# Mutating an antibody against xanthine-guanine phosphoribosyltransferase

The target is xanthine-guanine phosphoribosyltransferase from Oleidesulfovibrio alaskensis: MADPDRYNKMFPVSWEQLHRDTRALSWRLMERGPFKGIVAITRGGLVPAAILARELEVRLVDTICIASYDWKSQGGISVLKGVEGDGEGWLIVDDLVDTGTTARAVREMLPKAHFATVYAKPSGRPVVDTYITEVSQDTWILFPWDSEIQYVQPLVNRRQEG

The starting antibody Fv, with heavy (H:) and light (L:) chains each numbered sequentially: VH: EVKLLESGGGLVQPGGSQKLSCAASGFTFGFYWMSWVRQAPGKGLEWIGEIGEEGDEINYTPSLKDKFIISRDNAKNTLYLQMSKVRSEDTALYYCARLGVISKFYWGQGTTLTVSS VL: DIVMTQAAFSNPVTLGTSASISCRSSKSLEDEDGTYLLYWYLQKPGQSPQLLIYQLFNRHSGVPDRFSSSGSGTDFTLRISRVEAEDVGVYYCAQNIEGPMTFGGGTKLEIK

This is the structural model for those sequences.
């Protein structure tokens, strides 16, 4: 999980704002459709994909699950679960494109798919086709599933403190 | 369309030096690690090395590191392979390859280096 | 260096039947997430290599579903169902779990 002290500012996103921004994203995507299906990049893409699937009336939803390695010099992205095909007619969804490494892996897997995120940072923006809001590279986006009054660790990690 | 075009091969005398080039187009060159791979006549594929996006991280097959220098010029979308003290066993088809973040290669067509006196 | 071992020739097959090409590595290709960093390439006569399979199980886009790959540990197999004349060439396995990246010696697909 990103350390908030490494960022110059925070961009908190409420559930209502995420819903509004994802609906705005669906408006921009209507001209690109209809889509055969949606692929969510886990985990951050799951909630936006659910909203987009409803708004675009897409019933076929799949996932891509990937992991990154700190030690691999050539971009150590492992594909835990991929999908078939080249992506023609498919929409790929994530919550944010940051450095673009994940997006480049997805492009290699599904070169003909349309790739959309709700938010984008400058380093990742060139590899996404559609997004709603750009924030600065040094902004920490606090998504609603991570927030209360302050950042809260995932429940499984809290056992280490107890 | 991704294109990789190697050049600079040809006939070289033993002990000489040669520089191969690879012109890249159809993609953002600076987003990708690049590699050189060679194939001696009638033989298999031998990885030479790789270079990172900014040219500051370079890895070689250890037995080849004293023979080759890999470099890139992102302003010219060009990858280079400098060879020194070439020998007959360096005769091969030399491929330029784009390396993606999931280690998928997209290969050029290659340029042939022939080392002969 | 990780040694990748392949037989130089496959067992000859009749068009329309299945072929299997074996590859063995000198150490495990499994990363810490359980993914195998094993790749299959086809070099057709007179052509540069082309990717078939990445990270053991994933077909490259555009590769027909009659190509599949399996294995674990150090033993890997590329299977081609319904072999076609265009499948003729040399098949290479490769690893990228640790440097230097290494290739097998290649297996030539033979058709009866």
């Amino acid at each position: 999980m990103a350390d908030p002290d490494r960022y110059n500012k925070m961009f908190p996103v409420s559930w209502e704002q995420l819903h509004r921004d994802t609906r705005a994203l669906s408006w921009r995507l209507m001209e690109r459709g209809p889509f055969k299906g949606i692929v969510a990049i886990t985990r951050g893409g799951l909630v936006p994909a659910a909203i987009l699937a409803r708004e675009l009336e897409v019933r076929l939803v799949d996932t891509i699950c990937i992991a990154s390695y700190d030690w691999k010099s050539q971009g150590g992205i492992s594909v835990l679960k991929g999908v078939e095909g080249d992506g023609e007619g498919w929409l790929i969804v994530d919550d944010l494109v940051d450095t673009g490494t994940t997006a480049r892996a997805v492009r290699e897997m599904l070169p003909k798919a349309h790739f959309a995120t709700v938010y984008a940072k400058p380093s990742g923006r060139p590899v996404v086709d559609t997004y709603i809001t750009e924030v600065s590279q040094d902004t920490w986006i606090l998504f609603p599933w991570d927030s209360e009054i302050q950042y809260v660790q995932p429940l499984v990690n809290r056992r280490q403190e107890g | 369309e991704v294109k990789l075009l190697e050049s600079g091969g040809g006939l070289v005398q033993p002990g000489g030096s040669q520089k191969l080039s690879c012109a890249a187009s159809g993609f953002t060159f600076g987003f990708y690690w690049m590699s050189w791979v060679r194939q001696a006549p009638g033989k298999g594929l031998e990885w030479i090395g790789e270079i990172g996006e900014e040219g500051d991280e370079i890895n070689y097959t250890p037995s080849l590191k004293d023979k080759f220098i890999i470099s890139r010029d992102n302003a010219k979308n060009t990858l280079y392979l400098q060879m020194s003290k070439v020998r007959s066993e360096d005769t091969a088809l030399y491929y330029c390859a784009r390396l993606g973040v999931i280690s998928k290669f997209y290969w050029g067509q290659g340029t042939t280096l022939t080392v002969s006196s | 260096d990780i040694v990748m071992t392949q037989a130089a020739f496959s067992n000859p097959v009749t068009l329309g039947t299945s072929a299997s090409i074996s590859c063995r590595s000198s150490k495990s290709l499994e990363d810490e997430d359980g993914t195998y960093l094993l790749y299959w390439y086809l070099q057709k006569p007179g052509q540069s290599p082309q990717l078939l399979i990445y990270q053991l199980f994933n077909r490259h886009s555009g590769v027909p579903d009659r190509f599949s790959s399996s294995g674990s540990g150090t033993d890997f197999t590329l299977r081609i169902s319904r072999v076609e004349a265009e499948d003729v060439g040399v098949y290479y396995c490769a690893q990228n779990i640790e440097g230097p990246m290494t290739f097998g010696g290649g297996t030539k697909l033979e058709i009866k």

All structures and effects described here are computed predictions, not measurements, and real binding may differ.

## 1. L:D33Y

L:D33, in CDR-L1, hydrogen bonds to the target's Y69 and lies against it (residues without a prefix always belong to the target). With tyrosine here, computed binding goes down sharply. The model cannot place the complex reliably, but a plausible reading is that the ring is too bulky for a spot suited to a small polar group.

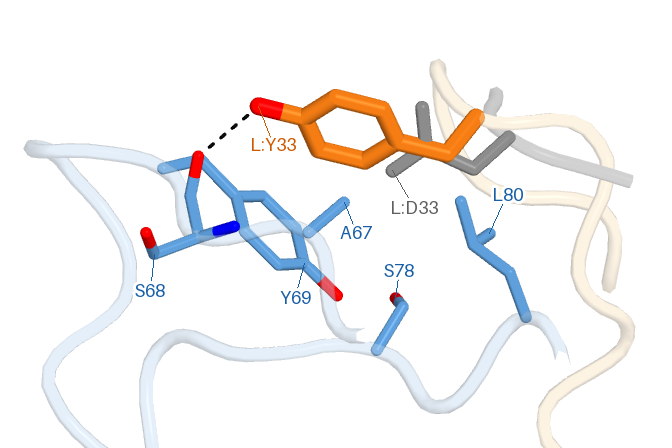
L:D33Y near Y69 and S78, with the old side chain in gray, the new one in orange and target residues in blue. In every panel, a dashed line is a polar contact in that particular model; the text follows the consensus of the predictions, so the two can differ.

## 2. H:E50L + H:V101A + L:S61D

H:E50, in CDR-H2, only grazes S73 and Q74. H:V101, in CDR-H3, nestles among I77, T101, R104 and A105, while its backbone hydrogen bonds to I77 and E108. L:S61, in CDR-L2, touches D86 and P111.

This variant is expected to be a much weaker binder, and its pose is uncertain. Alanine would fill less of the valine's niche, and aspartate would put a negative charge beside D86, but the mutations' effects cannot be separated.

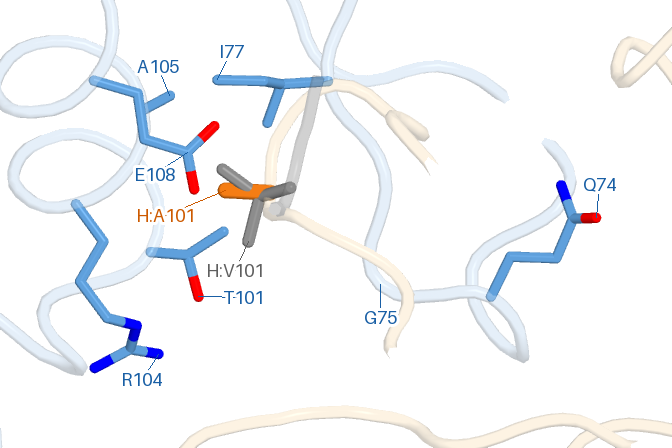
H:V101A, with I77, T101, R104, A105 and E108 around it.

## 3. H:I102Y

H:I102, in CDR-H3, rests against I77 and E108. Swapping it for tyrosine makes the modelled interface deteriorate badly, leaving no dependable structure to inspect. The longer, rigid ring may not fit where a compact aliphatic side chain does.

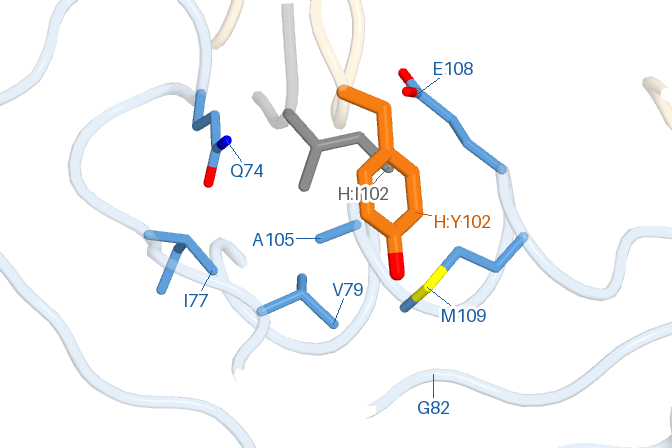
H:I102Y beside I77, E108 and M109.

## 4. H:F31K

The ring of H:F31, in CDR-H1, covers R104, P126 and V127. Lysine is expected to reduce affinity greatly, and no convincing binding mode emerges. It probably offers too little nonpolar surface to the proline and valine, while bringing a positive charge close to R104.

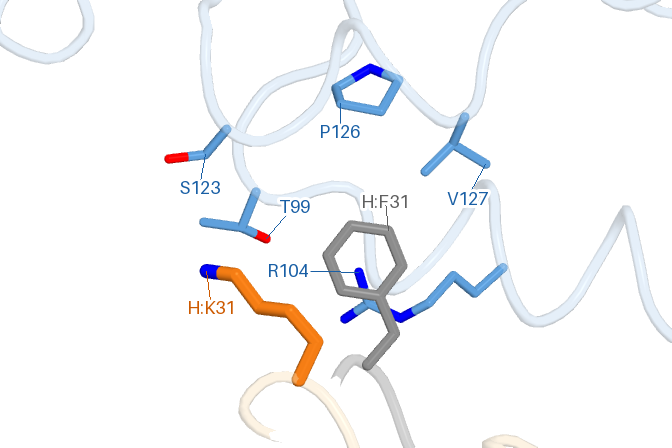
H:F31K next to R104, P126 and V127.

## 5. H:V101N

This time H:V101 changes alone, in its niche between I77 and the helix carrying T101, R104 and A105. Computed binding falls steeply, and the docking becomes unreliable. Asparagine is close to valine in size, so polarity is the likelier problem: burying an amide is costly unless it finds hydrogen bond partners.

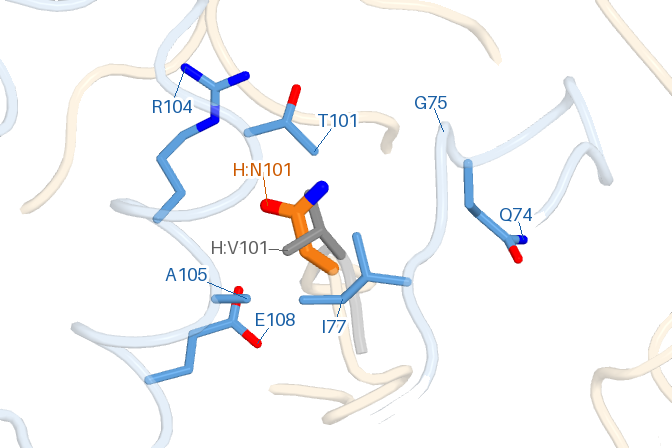
H:V101N among I77, T101, R104 and A105.

## 6. L:Y54F

L:Y54 is a framework residue that leans on M109. Removing its hydroxyl gives what is expected to be a weaker binder, with no trustworthy pose. The contacts do not explain this, since phenylalanine keeps the ring. The starting design remains the current lead.

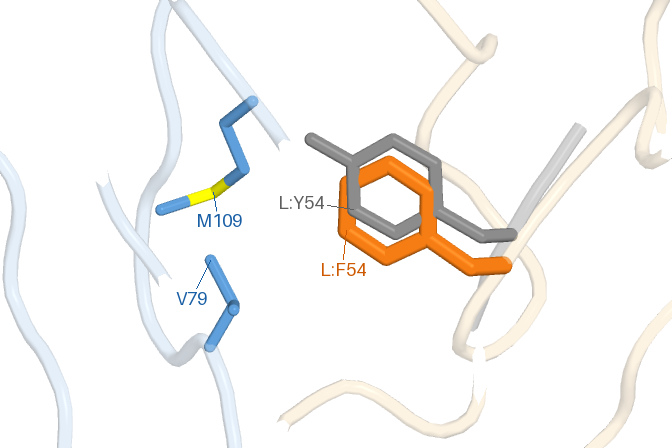
L:Y54F with V79 and M109.

## 7. L:M101R

L:M101, in CDR-L3, has no consistent contact with the target. With arginine, the modelled interface improves, and this variant becomes the current lead.

The new side chain lies against W71 and hydrogen bonds to Q74. Arginine's reach and its flat, hydrogen-donating tip seem well suited to a loop offering both an aromatic ring and an amide. Elsewhere, H:E50 gains a hydrogen bond to S73 and H:S103 gains one to Y69, while L:L37 settles against Y69.

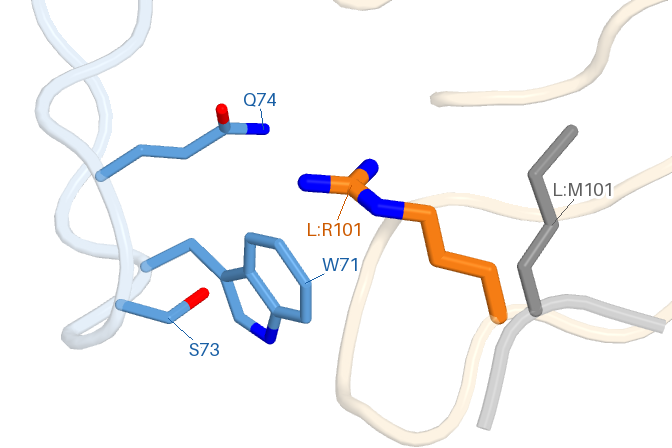
L:M101R with W71, S73 and Q74.

## 8. L:S61Y

In the current lead, L:S61 touches only D86. Tyrosine is expected to enhance affinity substantially, and it is carried forward with L:M101R.

The ring spans D86 and P111. Aromatic rings stack well on proline, and this added surface is the likely benefit. The gain comes even though H:W33 and H:E50 lose contact with S73, suggesting that those interactions are dispensable.

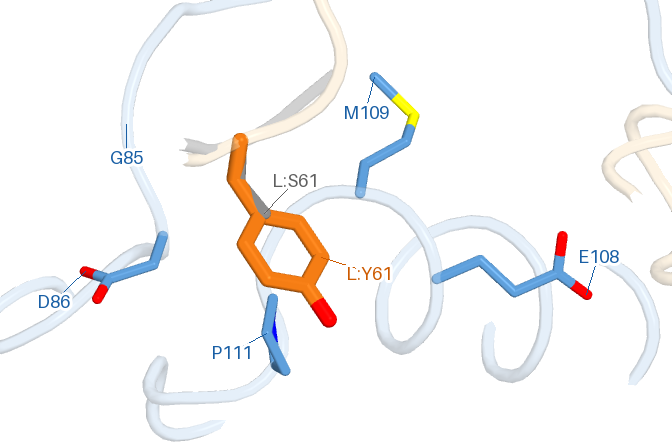
L:S61Y alongside D86 and P111.

## 9. H:K104S + L:L37H + L:G99Y

H:K104, in CDR-H3, hydrogen bonds to the backbone of E108. L:L37, in CDR-L1, contacts Y69, and L:G99, in CDR-L3, just brushes W71. Computed binding stays about level, so the current lead is kept.

L:H37 holds on to Y69 and adds a hydrogen bond to S78, L:Y99 meets W71 and K72, and L:Y54 picks up V79. However, H:S104 makes no lasting contact, and H:I102 stops packing against E108. Light-chain gains may be cancelling heavy-chain losses.

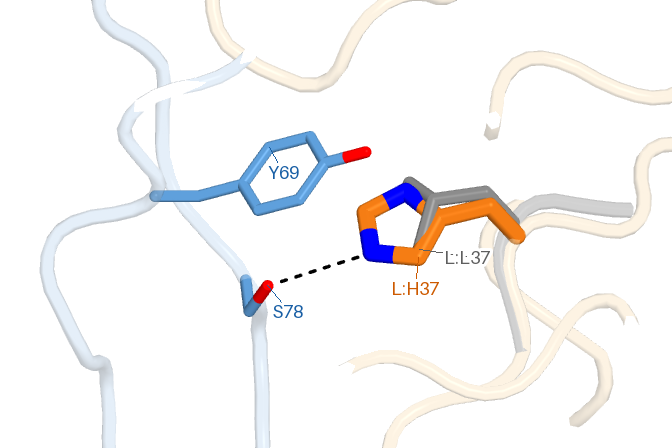
L:L37H near Y69 and S78.

## 10. H:F31I + H:I102Y + L:Y54K

These mutations replace the binder's contacts with R104, P126 and V127 (H:F31), with I77 and E108 (H:I102), and with M109 (L:Y54). The modelled interface deteriorates severely, and the antibody has no well-defined placement. H:I102Y was very damaging alone in variant 3 and could account for this, so little can be concluded about the other mutations.

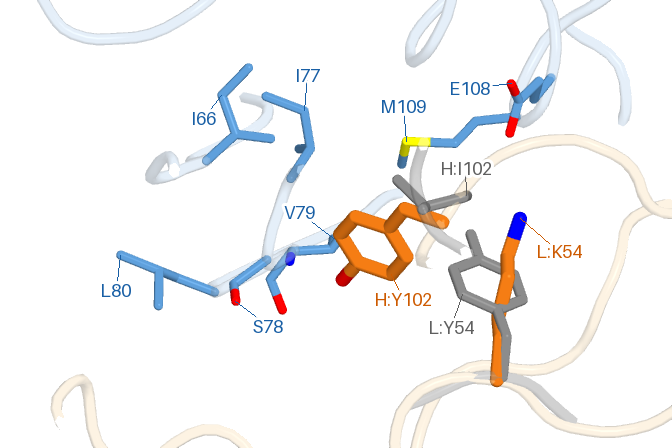
H:I102Y and L:Y54K laid onto the earlier design's pose, near I77, V79, E108 and M109.

## 11. H:E57T + L:D33N + L:T35V

H:E57, in CDR-H2, skims S73. L:D33 now sits only loosely by A67, S68 and L80, while its CDR-L1 neighbor L:T35 touches S78. Computed binding goes up, and all three mutations enter the current lead.

L:N33 packs against A67 and hydrogen bonds to S78 and the backbone of S68. Unlike aspartate, asparagine can donate hydrogen bonds, and it lacks the bulk of the tyrosine in variant 1. L:V35 keeps S78 and adds the nonpolar L80, while H:T57 stays peripheral. L:E32 also comes against Y69, though near the like charge of D70. The contacts point to CDR-L1, but no single mutation can be credited.

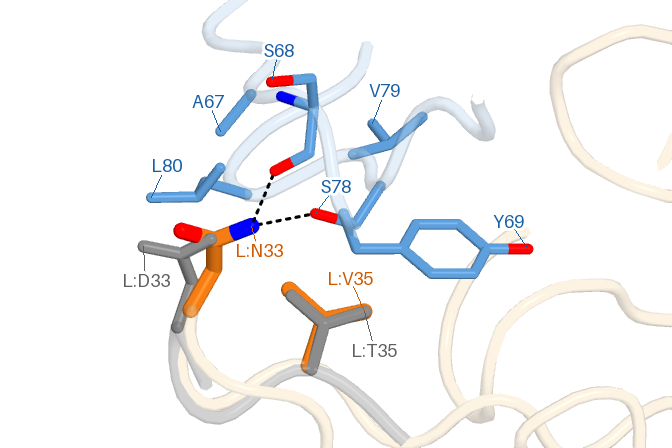
L:D33N and L:T35V with A67, S68, S78 and L80.

## 12. H:F31M + L:Y54F + L:G99L

H:F31 still covers R104, P126 and V127. L:Y54 now makes only glancing contact with V79 and M109, as does L:G99 with W71. Predicted affinity hardly moves, and the mutations are not kept.

H:M31 retains R104 and V127 but lets go of P126, L:F54 contacts M109, and L:L99 reaches W71 and S73. H:E50 regains its hydrogen bond to S73, while L:R101 loses its bond to Q74. Methionine's greasy side chain may stand in for phenylalanine as lysine could not. L:Y54F was harmful in variant 6, so its cost either depends on context or is offset here.

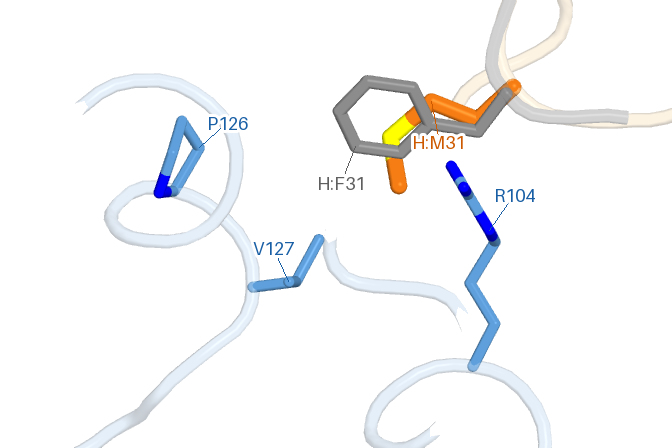
H:F31M against R104, P126 and V127.

## 13. L:D31W

L:D31, in CDR-L1, sits against Y69 and hydrogen bonds to S78. The tryptophan variant is expected to be a weaker binder, so the current lead stands.

The indole touches Y69 and W71, but the bond to S78 is gone. H:I102 also loses its backbone hydrogen bond to E108, and L:E32 draws away from Y69 and D70. Extra aromatic contact apparently does not repay the lost hydrogen bonds.

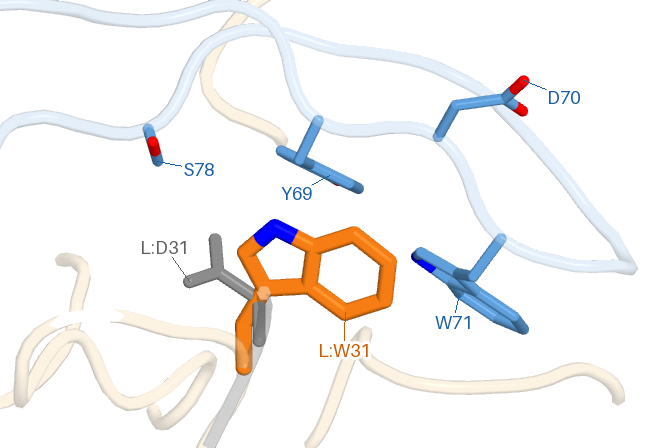
L:D31W by Y69, W71 and S78.

## 14. L:Q55K

L:Q55, in CDR-L2, hydrogen bonds to the backbone of I77 and V79 and rests on S78. Computed binding drops heavily with lysine.

L:K55 bonds to the backbone of G75 and I77 instead, and merely packs against V79. Glutamine can both donate and accept hydrogen bonds along a strand edge, whereas lysine only donates, which may shift the fit. H:I102 gains M109 and L:R101 engages Q74 more closely, but H:W33 leaves Q74, and the hydrogen bonds from H:I102 to E108 and H:S103 to Y69 disappear.

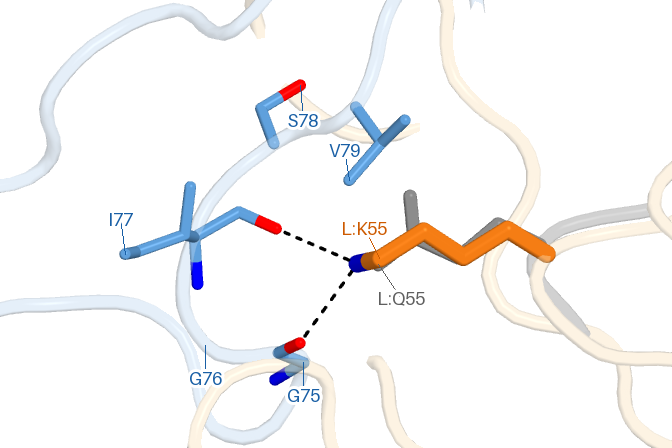
L:Q55K along G75, I77, S78 and V79.

## 15. L:N58R

L:N58, in CDR-L2, is at the fringe of V79 and G82. Arginine leaves the modelled interface about as good as before and is not adopted.

It hydrogen bonds to the backbone of V79 and L80 and lies along V79 and K81. CDR-L3 also gains contacts with Y69, W71 and K72. Yet L:N33 loses A67, L:V35 loses L80 and L:R101 loses W71, so the change looks like an even trade.

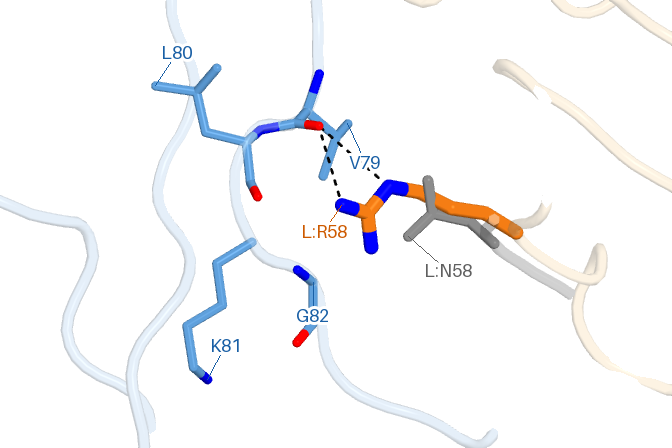
L:N58R with V79, L80, K81 and G82.

## What this target wants

The best design is variant 11, which carries H:E57T + L:D33N + L:T35V + L:S61Y + L:M101R. It has a confidently modelled interface and is expected to be a much stronger binder than the start.

Its sequence is: VH: EVKLLESGGGLVQPGGSQKLSCAASGFTFGFYWMSWVRQAPGKGLEWIGEIGEEGDTINYTPSLKDKFIISRDNAKNTLYLQMSKVRSEDTALYYCARLGVISKFYWGQGTTLTVSS VL: DIVMTQAAFSNPVTLGTSASISCRSSKSLEDENGVYLLYWYLQKPGQSPQLLIYQLFNRHYGVPDRFSSSGSGTDFTLRISRVEAEDVGVYYCAQNIEGPRTFGGGTKLEIK

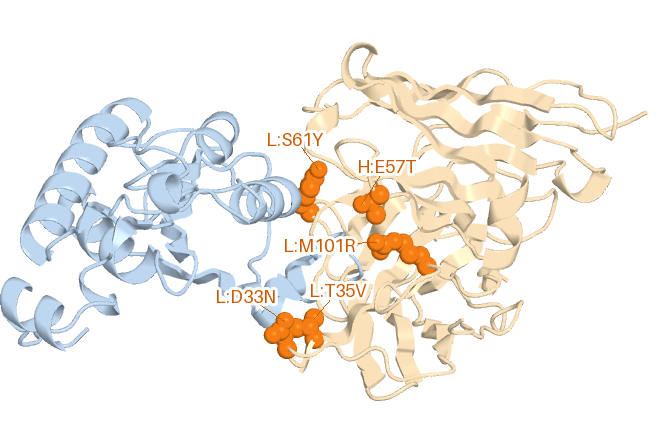
The whole final complex, with the target in pale blue, the binder in pale orange and side chains that differ from the start as orange spheres.

On the heavy chain, the predictions favor nonpolar anchors: compact H:V101 and H:I102 between I77 and the helix running from T101 to E108, and H:F31 over P126 and V127, where methionine may also serve.

Along the target's strands, they favor precise hydrogen bonding from modestly sized side chains. L:Q55 engages the backbone of I77 and V79, while L:D31 and L:N33 bond to S78, with L:V35 covering L80. Larger residues pay off at the target's loops, clearly so for tyrosine at L:61 against D86 and P111, and for arginine at L:101 against W71 and Q74. The salt bridge from L:R59 to E84 is present in both the starting and best designs, but was never tested.

The predictions argue against bulky aromatics at L:31, L:33 and H:102, asparagine at H:101, and lysine at H:31 or L:55. Added contacts at L:58 and L:99 bring no net computed gain in the variants tried, where they coincide with losses elsewhere.